Antibody Fv variants against Acinetobacter baumannii ribosomal protein uS10

Target, small ribosomal subunit protein uS10: MSNQRIRIRLKSFDHRLIDQSAQEIVETAKRTGAQVCGPIPMPTRIERFNVLTSPHVNKDARDQYEIRTYKRLIDIVQPTDKTVDALMKLDLAAGVDVQIALG

Starting Fv: VH: QVQLQQSGPRLVRPSQTLSLTCAISGDSVSALFTSWSWIRQSPSRGLEWLGRTQYRGSWKNYYAVSVKSRITVNPDTSRNQFTLQLNSVTPEDTALYYCARASGVVTFISAFDYWGQGTLVTVSS VL: QSALTQPASVSGSPGQSITISCTGTSSDGVDLDEVSWYQQHPDKAPKVLLYDVSKRPSGVSSRFSGSKSGNTASLTISGLQAEDQADYHCSSLAMGNRFVFGGGTKLTVL

Here is the predicted structure of the unmutated complex.
């Protein structure tokens, strides 16, 4: 069979959704007989910024916000044709972006 | 060799639909781990990604927020091509339109490795 | 789009090195691990120079290199040549399975 890997990158603003989606991918790949490395957390991107909340408060008043972008990498080793078919049909949660590469 | 060949009208009247076709040779529009995009370029906006179609168990379409209410990208497996339809055009839609492939065989689908020749579309009365 | 910011122009003399920056915002989930760079000569389609920050496709000169630090990716052209005079674009992924482009940088070789 193929000696290739399937590499899956997940991205989300929600850490619970990304971890749930990662687990669904891992379980799906394992059911088809493939070996799985990961999920490996990639560095979380955090951006913090201040926003003025009202025009009638003094200009020193503000709210602080942060945006976190979570990423996970999953390597599927020795995938079968069933593995590829099952992964292509997975319907992951809204708010989780999935990129799949054969490599 | 992958080649992308564009066709379609170069003049479209305001409020009508802009339609362009991208014919693919050397690859399949339904190939796994590929994605097929429309990108436009104007002096005021630079390069602007519009949308893409991708086969992943079923056809998945993704569109830029700025055009998502007006755009459709359709694959055609029988002719091995994909089309752009942009409804209700205005002169601001005047641009050089490209089709492009992004492939994930060696990398994730994040780089446009093959581009069509470009089609300059003018939206004018 | 506005999610990636590039300088409007840069210039350099033959034989020098120049660097073009591409800075992202986090509001659309853009990160620069997937940044790619394109060279575009007048009246030509863009041509990919780099992908995944620093990887070169076959046939691209090793004079083109890429790096990333924090929220800024950089394209460096060493040994600047007259044919390097072109527009340079960065691109990356945003949330929602969308691509975004920088505004482009015009490189002038003096």
């Amino acid at each position: 069979m193929s000696n290739q890997r399937i590499r899956i990158r997940l991205k989300s603003f929600d850490h619970r959704l990304i971890d749930q989606s990662a687990q669904e991918i891992v379980e799906t790949a394992k059911r088809t007989g493939a070996q799985v490395c990961g999920p490996i957390p990639m560095p979380t991107r955090i951006e913090r910024f201040n926003v003025l909340t009202s025009p009638h408060v003094n200009k020193d008043a503000r709210d602080q916000y942060e945006i976190r972008t979570y990423k996970r990498l999953i390597d599927i080793v020795q995938p079968t044709d069933k593995t590829v078919d099952a992964l292509m049909k997975l319907d992951l949660a809204a708010g989780v972006d999935v990129q799949i590469a054969l490599g | 060799q992958v080649q992308l060949q564009q066709s379609g009208p170069r003049l479209v009247r305001p409020s009508q639909t802009l339609s362009l076709t991208c014919a693919i040779s050397g690859d399949s529009v339904s190939a796994l781990f590929t994605s097929w995009s429309w990108i436009r370029q104007s002096p005021s906006r630079g390069l602007e990604w519009l949308g893409r179609t991708q086969y992943r168990g079923s056809w998945k379409n993704y569109y830029a927020v700025s055009v998502k209410s007006r755009i459709t990208v359709n694959p055609d497996t029988s002719r091995n091509q994909f089309t752009l339809q942009l409804n209700s055009v205005t002169p601001e839609d005047t641009a050089l339109y490209y089709c492009a492939r992004a492939s994930g065989v060696v990398t994730f689908i994040s780089a446009f490795d093959y581009w069509g020749q470009g089609t300059l579309v003018t939206v004018s009365s | 789009q506005s999610a990636l910011t590039q300088p409007a122009s840069v210039s350099g003399s033959p034989g020098q090195s120049i660097t073009i920056s591409c800075t992202g915002t986090s509001s659309d989930g853009v990160d620069l691990d997937e940044v790619s760079w394109y060279q575009q000569h007048p009246d030509k389609a863009p041509k990919v120079l780099l992908y995944d920050v620093s990887k070169r496709p076959s046939g691209v000169s090793s004079r083109f290199s890429g790096s990333k630090s924090g929220n800024t990716a950089s394209l460096t052209i060493s040994g600047l040549q007259a044919e390097d005079q072109a527009d340079y674009h960065c691109s990356s992924l945003a949330m929602g399975n969308r691509f975004v482009f920088g505004g482009g940088t015009k490189l002038t070789v003096l």

The site on the target combines a hydrophobic patch (V84, L87, M88, I100, L102), basic strand residues (R7, R9, K11, R45, K71) and the polar pair D97 and Q99. The heavy chain covers the patch, and the light chain meets most of the basic residues. Numbering is sequential along each chain. All structures and changes in binding here come from computation, not experiment. Each variant is made from, and compared with, the best design so far, called the incumbent.

Heavy-chain V105M is expected to be a weaker binder, with some doubt, and is dropped. Both valine and methionine at this CDR-H3 position only graze target L102 and G103, so the longer side chain finds no new packing. The backbone of heavy-chain I109 loses its hydrogen bond to target Q99, though heavy-chain S110 gains one.

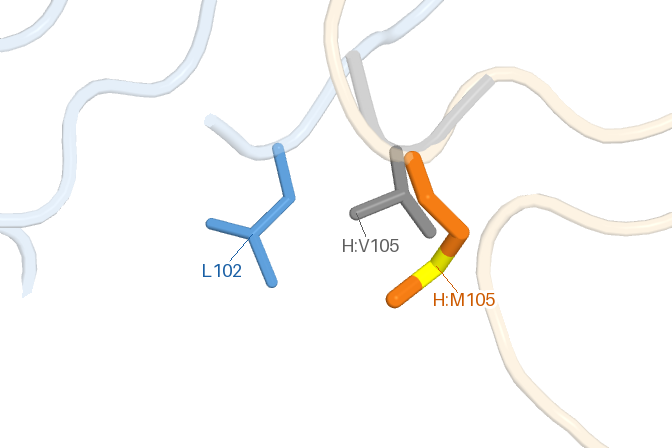
Heavy-chain V105M beside target L102, with the old side chain gray, the new one orange and the target blue. These views use one predicted model apiece and draw its polar contacts as dashes; a bond that most other predictions lack is treated as absent in the text.

With heavy-chain F33V, a weaker binder is expected, and the incumbent stays. In CDR-H1, F33 lies against target M88, I100, A101 and L102. The variant cannot be placed reliably on the target, plausibly because valine is too small to span that patch.

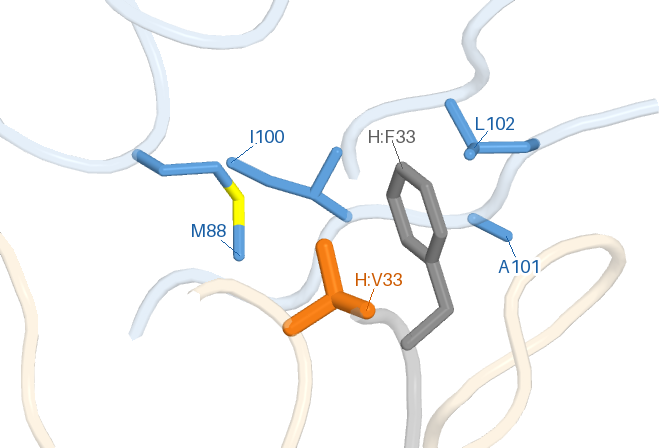
Heavy-chain F33V with target M88, I100, A101 and L102.

Heavy-chain A102S is expected to bind about as well as the incumbent and is not kept. Neither residue holds a lasting contact with the target. Elsewhere, heavy-chain K60 gains a salt bridge to target D91 while heavy-chain G104 loses its backbone hydrogen bond to target L102, shifts that may offset each other.

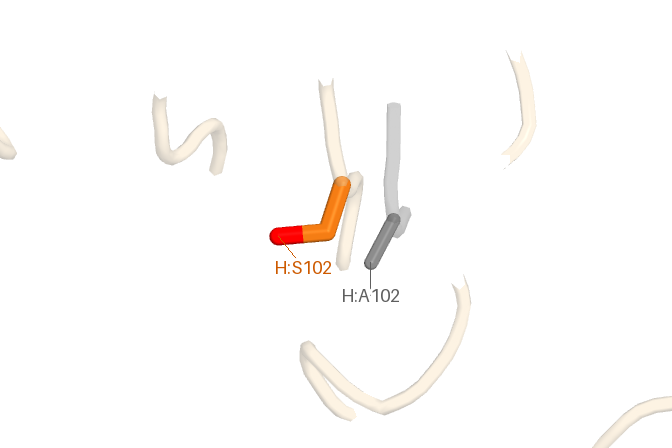
Heavy-chain A102S, with no target residue near enough to draw.

Heavy-chain V105Y leaves expected binding essentially unchanged, so valine remains. The tyrosine gives up the faint contact with target L102 and G103 and finds no steady partner for its ring.

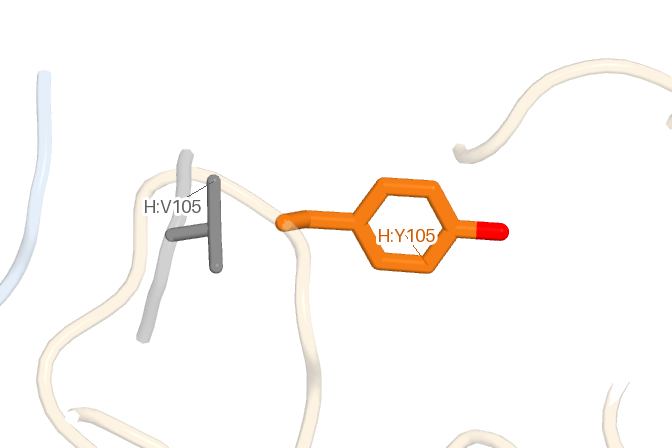
Heavy-chain V105Y, with the old binder laid onto the new pose and no target residue in range.

The heavy-chain A111N variant is expected to be a much weaker binder and is discarded. This CDR-H3 alanine has no persistent target contact, and the variant has no dependable pose, so contacts do not explain the loss. A larger polar residue may disturb the loop's shape.

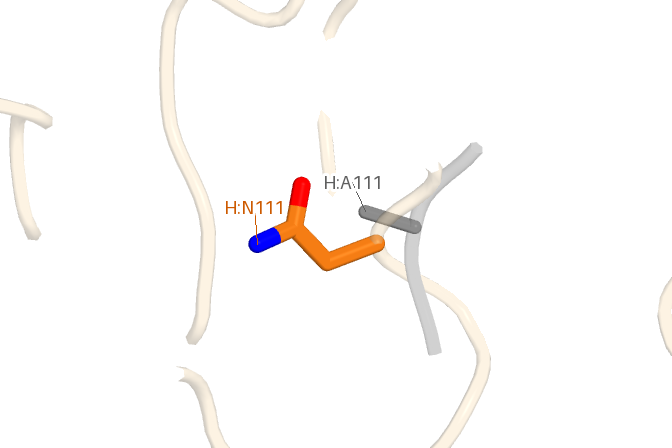
Heavy-chain A111N, with no target residue close enough to show.

Light-chain N97Y is expected to give a far weaker binder and is also dropped. In CDR-L3, N97 rests against target D97 and hydrogen-bonds to it through its own backbone. The variant's placement is uncertain, but a bulky ring may not fit this close approach.

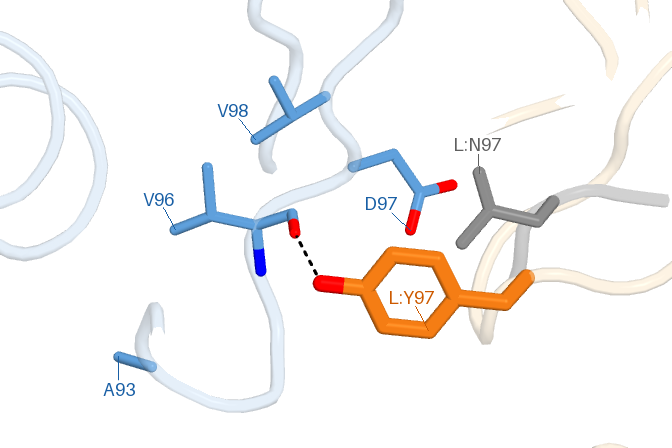
Light-chain N97Y with target A93, V96, D97 and V98.

For heavy-chain F33E, the expectation is a much weaker binder, and phenylalanine stays. No reliable complex emerges. The edit removes the ring from target M88, I100, A101 and L102 and offers that nonpolar surface a charge, which may be why it fares worse than valine.

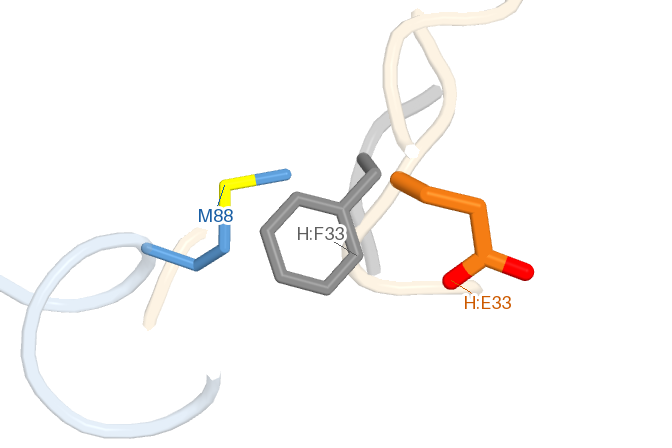
Heavy-chain F33E near target M88, with the old binder laid onto the new pose.

Together, heavy-chain F33Y and light-chain N97Q are expected to make a far weaker binder, and neither is kept. One adds a hydroxyl at the hydrophobic patch, and the other lengthens the amide beside target D97. With both changed and no trustworthy pose, the loss cannot be assigned to either.

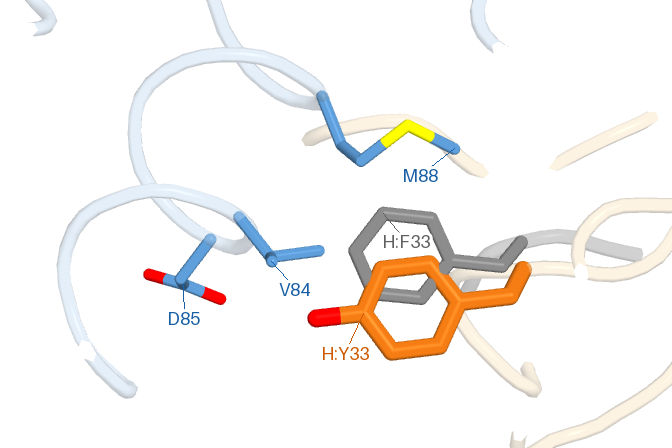
Heavy-chain F33Y with target V84, D85 and M88, the old binder laid onto the new pose.

The variant carrying light-chain L93H and M95N is expected to be a much weaker binder and is set aside. In CDR-L3, L93 touches target Q99, while M95 lies across target K11, S12, F13 and D97. More polar replacements may forfeit that packing, though the new arrangement is unresolved and their effects cannot be separated.

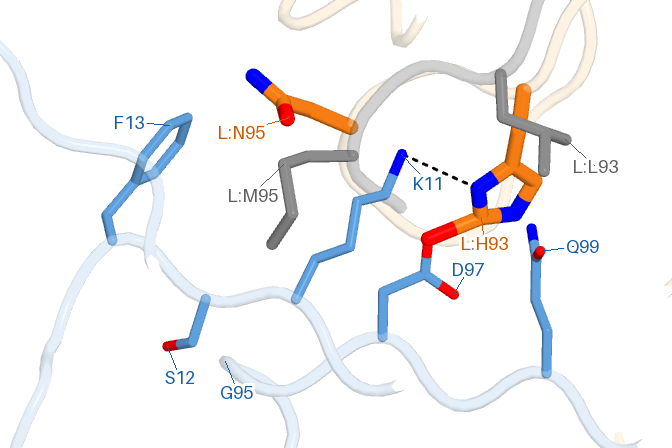
Light-chain L93H and M95N with target K11, S12, F13, G95, D97 and Q99.

Light-chain S27V is expected to be a slightly stronger binder and becomes the incumbent. The CDR-L1 serine only brushes target F13, E47 and I67, whereas valine settles against I67. A small added hydrophobic contact fits the modest gain.

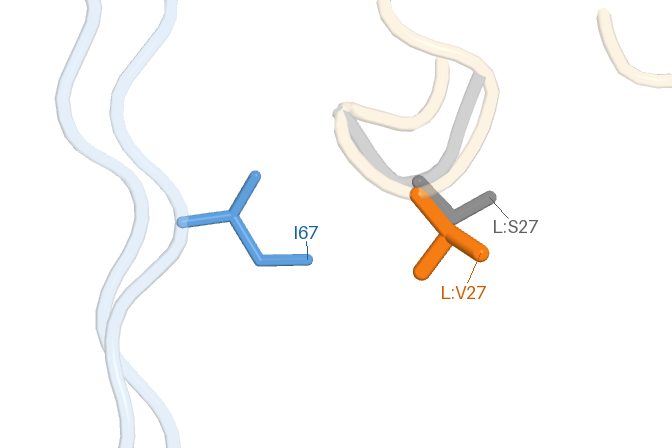
Light-chain S27V with target I67.

Pairing heavy-chain V105R with light-chain A94I is expected to yield a weaker binder, so both are dropped. Before and after, these positions merely skim target L102 and D97, respectively. Backbone hydrogen bonds from heavy-chain G104 to target L102 and light-chain G29 to target K11 disappear, suggesting that the added bulk shifts the loops for little return.

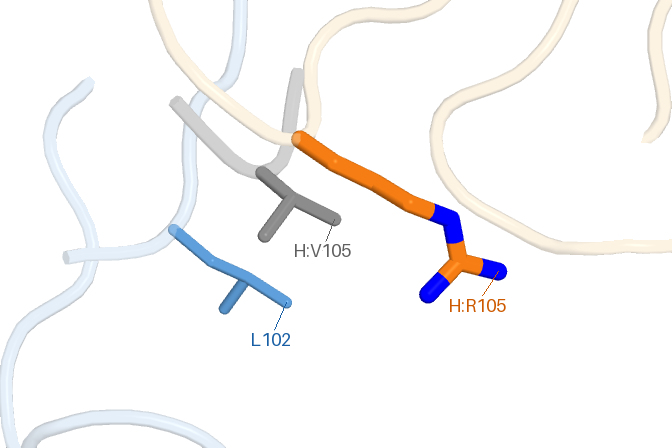
Heavy-chain V105R with target L102.

Light-chain L93Y is expected to be a stronger binder, and the edit joins S27V in the incumbent. Tyrosine keeps leucine's contact with target Q99 and also reaches target D97, packing against it and forming a hydrogen bond. A ring with a polar tip seems to suit this pair. Light-chain E34 also gains a hydrogen bond to target Q99.

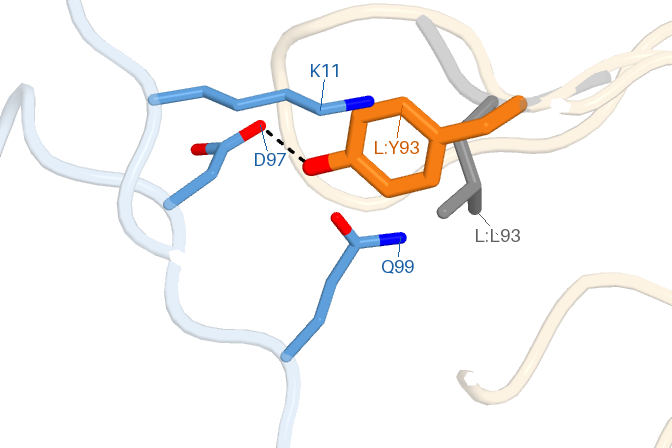
Light-chain L93Y with target K11, D97 and Q99.

From heavy-chain G57V with G104F, a much weaker binder is expected, and both glycines stay. In CDR-H2, V57 turns a glancing contact with target M88 into a backbone hydrogen bond and meets target K89, L90 and D91. F104 simply retains the backbone bond to target L102. However, heavy-chain F33 leaves target I100 and A101, and heavy-chain R56 also leaves I100. Those losses, or strain from replacing glycine, may outweigh the gains; neither edit is isolated.

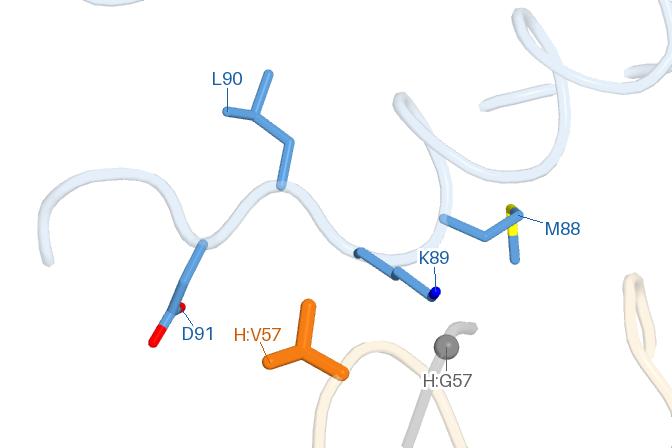
Heavy-chain G57V with target M88, K89, L90 and D91.

Light-chain E34D plus K55E is expected to be a far weaker binder and is not adopted. In CDR-L1, E34 forms salt bridges with target R9 and K11 and a hydrogen bond with target Q99, while K55 in CDR-L2 has no steady contact. The shorter aspartate may not reach those partners, but the pose is uncertain and K55E could contribute.

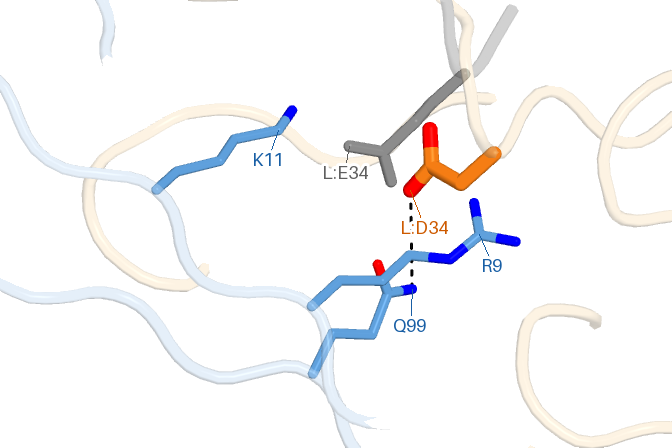
Light-chain E34D with target R9, K11 and Q99.

Heavy-chain S58R is expected to be a comparable binder, leaving the incumbent in place. The CDR-H2 serine makes no lasting contact, and arginine only grazes target K89, L90 and D91 without forming a salt bridge.

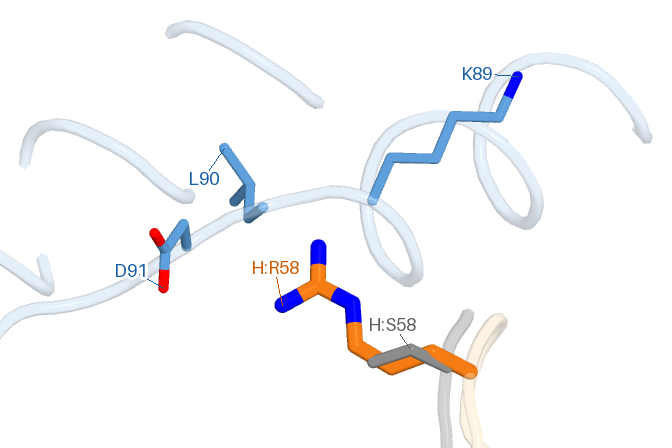
Heavy-chain S58R with target K89, L90 and D91.

Heavy-chain F108W is expected to produce a weaker binder and is dropped. In CDR-H3, F108 covers target R7, I8, R9, Q99, I100 and A101. Tryptophan keeps these and adds target L73, but heavy-chain F33 loses target A101 and L102, and heavy-chain R56 loses target I100. The larger ring may push its neighbors off the patch.

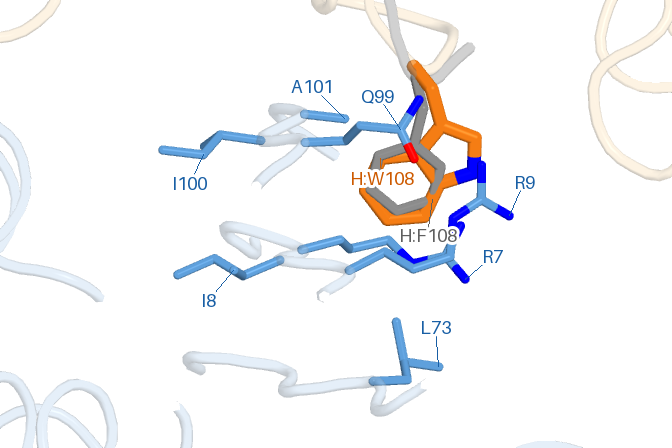
Heavy-chain F108W with target R7, I8, R9, L73, Q99, I100 and A101.

Heavy-chain R56W with the light-chain reversion Y93L is expected to be a stronger binder, and both edits are kept. Arginine in CDR-H2 touches target M88 and I100; tryptophan extends that packing to V84 and L87 and removes a charge from the patch. The restored leucine gives up target D97 and Q99 and only brushes target K11. CDR-H3 also shifts, trading the backbone bond between its G104 and target L102 for one between its V105 and target I100. Since tyrosine was earlier favored over leucine, tryptophan is the likely source of the gain.

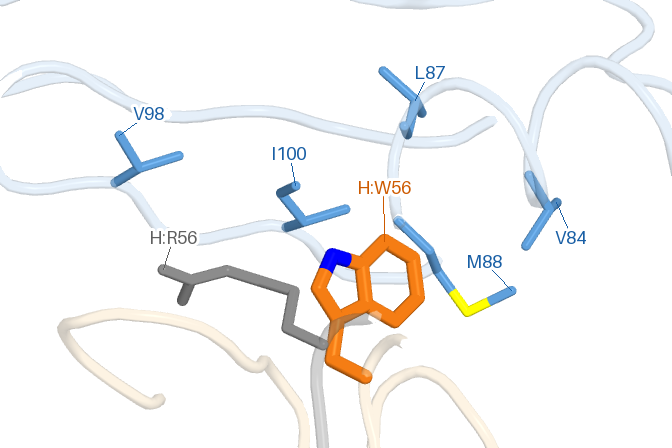
Heavy-chain R56W with target V84, L87, M88, V98 and I100.

The best design overall differs from the start by heavy-chain R56W and light-chain S27V. It is expected to be a much stronger binder than the starting Fv, and its interface is modelled with confidence.

Final Fv: VH: QVQLQQSGPRLVRPSQTLSLTCAISGDSVSALFTSWSWIRQSPSRGLEWLGRTQYWGSWKNYYAVSVKSRITVNPDTSRNQFTLQLNSVTPEDTALYYCARASGVVTFISAFDYWGQGTLVTVSS VL: QSALTQPASVSGSPGQSITISCTGTSVDGVDLDEVSWYQQHPDKAPKVLLYDVSKRPSGVSSRFSGSKSGNTASLTISGLQAEDQADYHCSSLAMGNRFVFGGGTKLTVL

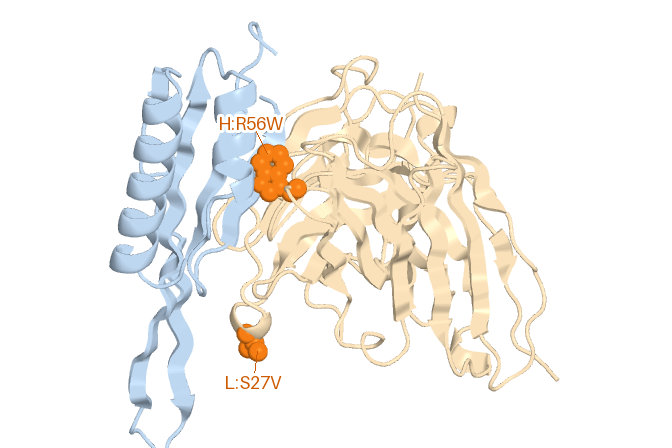
The final complex, with the target pale blue, the binder pale orange and side chains that differ from the start as orange spheres.

The predictions favor aromatic, largely nonpolar side chains on the target's hydrophobic patch: phenylalanine at heavy-chain 33 and tryptophan at heavy-chain 56. In CDR-H3, whose backbone pairs with target V98 and I100 in the final model, they prefer phenylalanine to tryptophan at 108 and alanine to asparagine at 111. Acidic light-chain D31, D33, E34 and D52 complement target R9, K11 and K71. Valine at light-chain 27 helps slightly, and light-chain M95 and N97 appear worth retaining. Tyrosine at light-chain 93 is favored alongside heavy-chain R56 but is untested with W56. The predictions argue against shrinking or charging heavy-chain F33, show no benefit from enlarging heavy-chain V105, and disfavor bulk that gains new contacts while loosening the hold on target I100 to L102.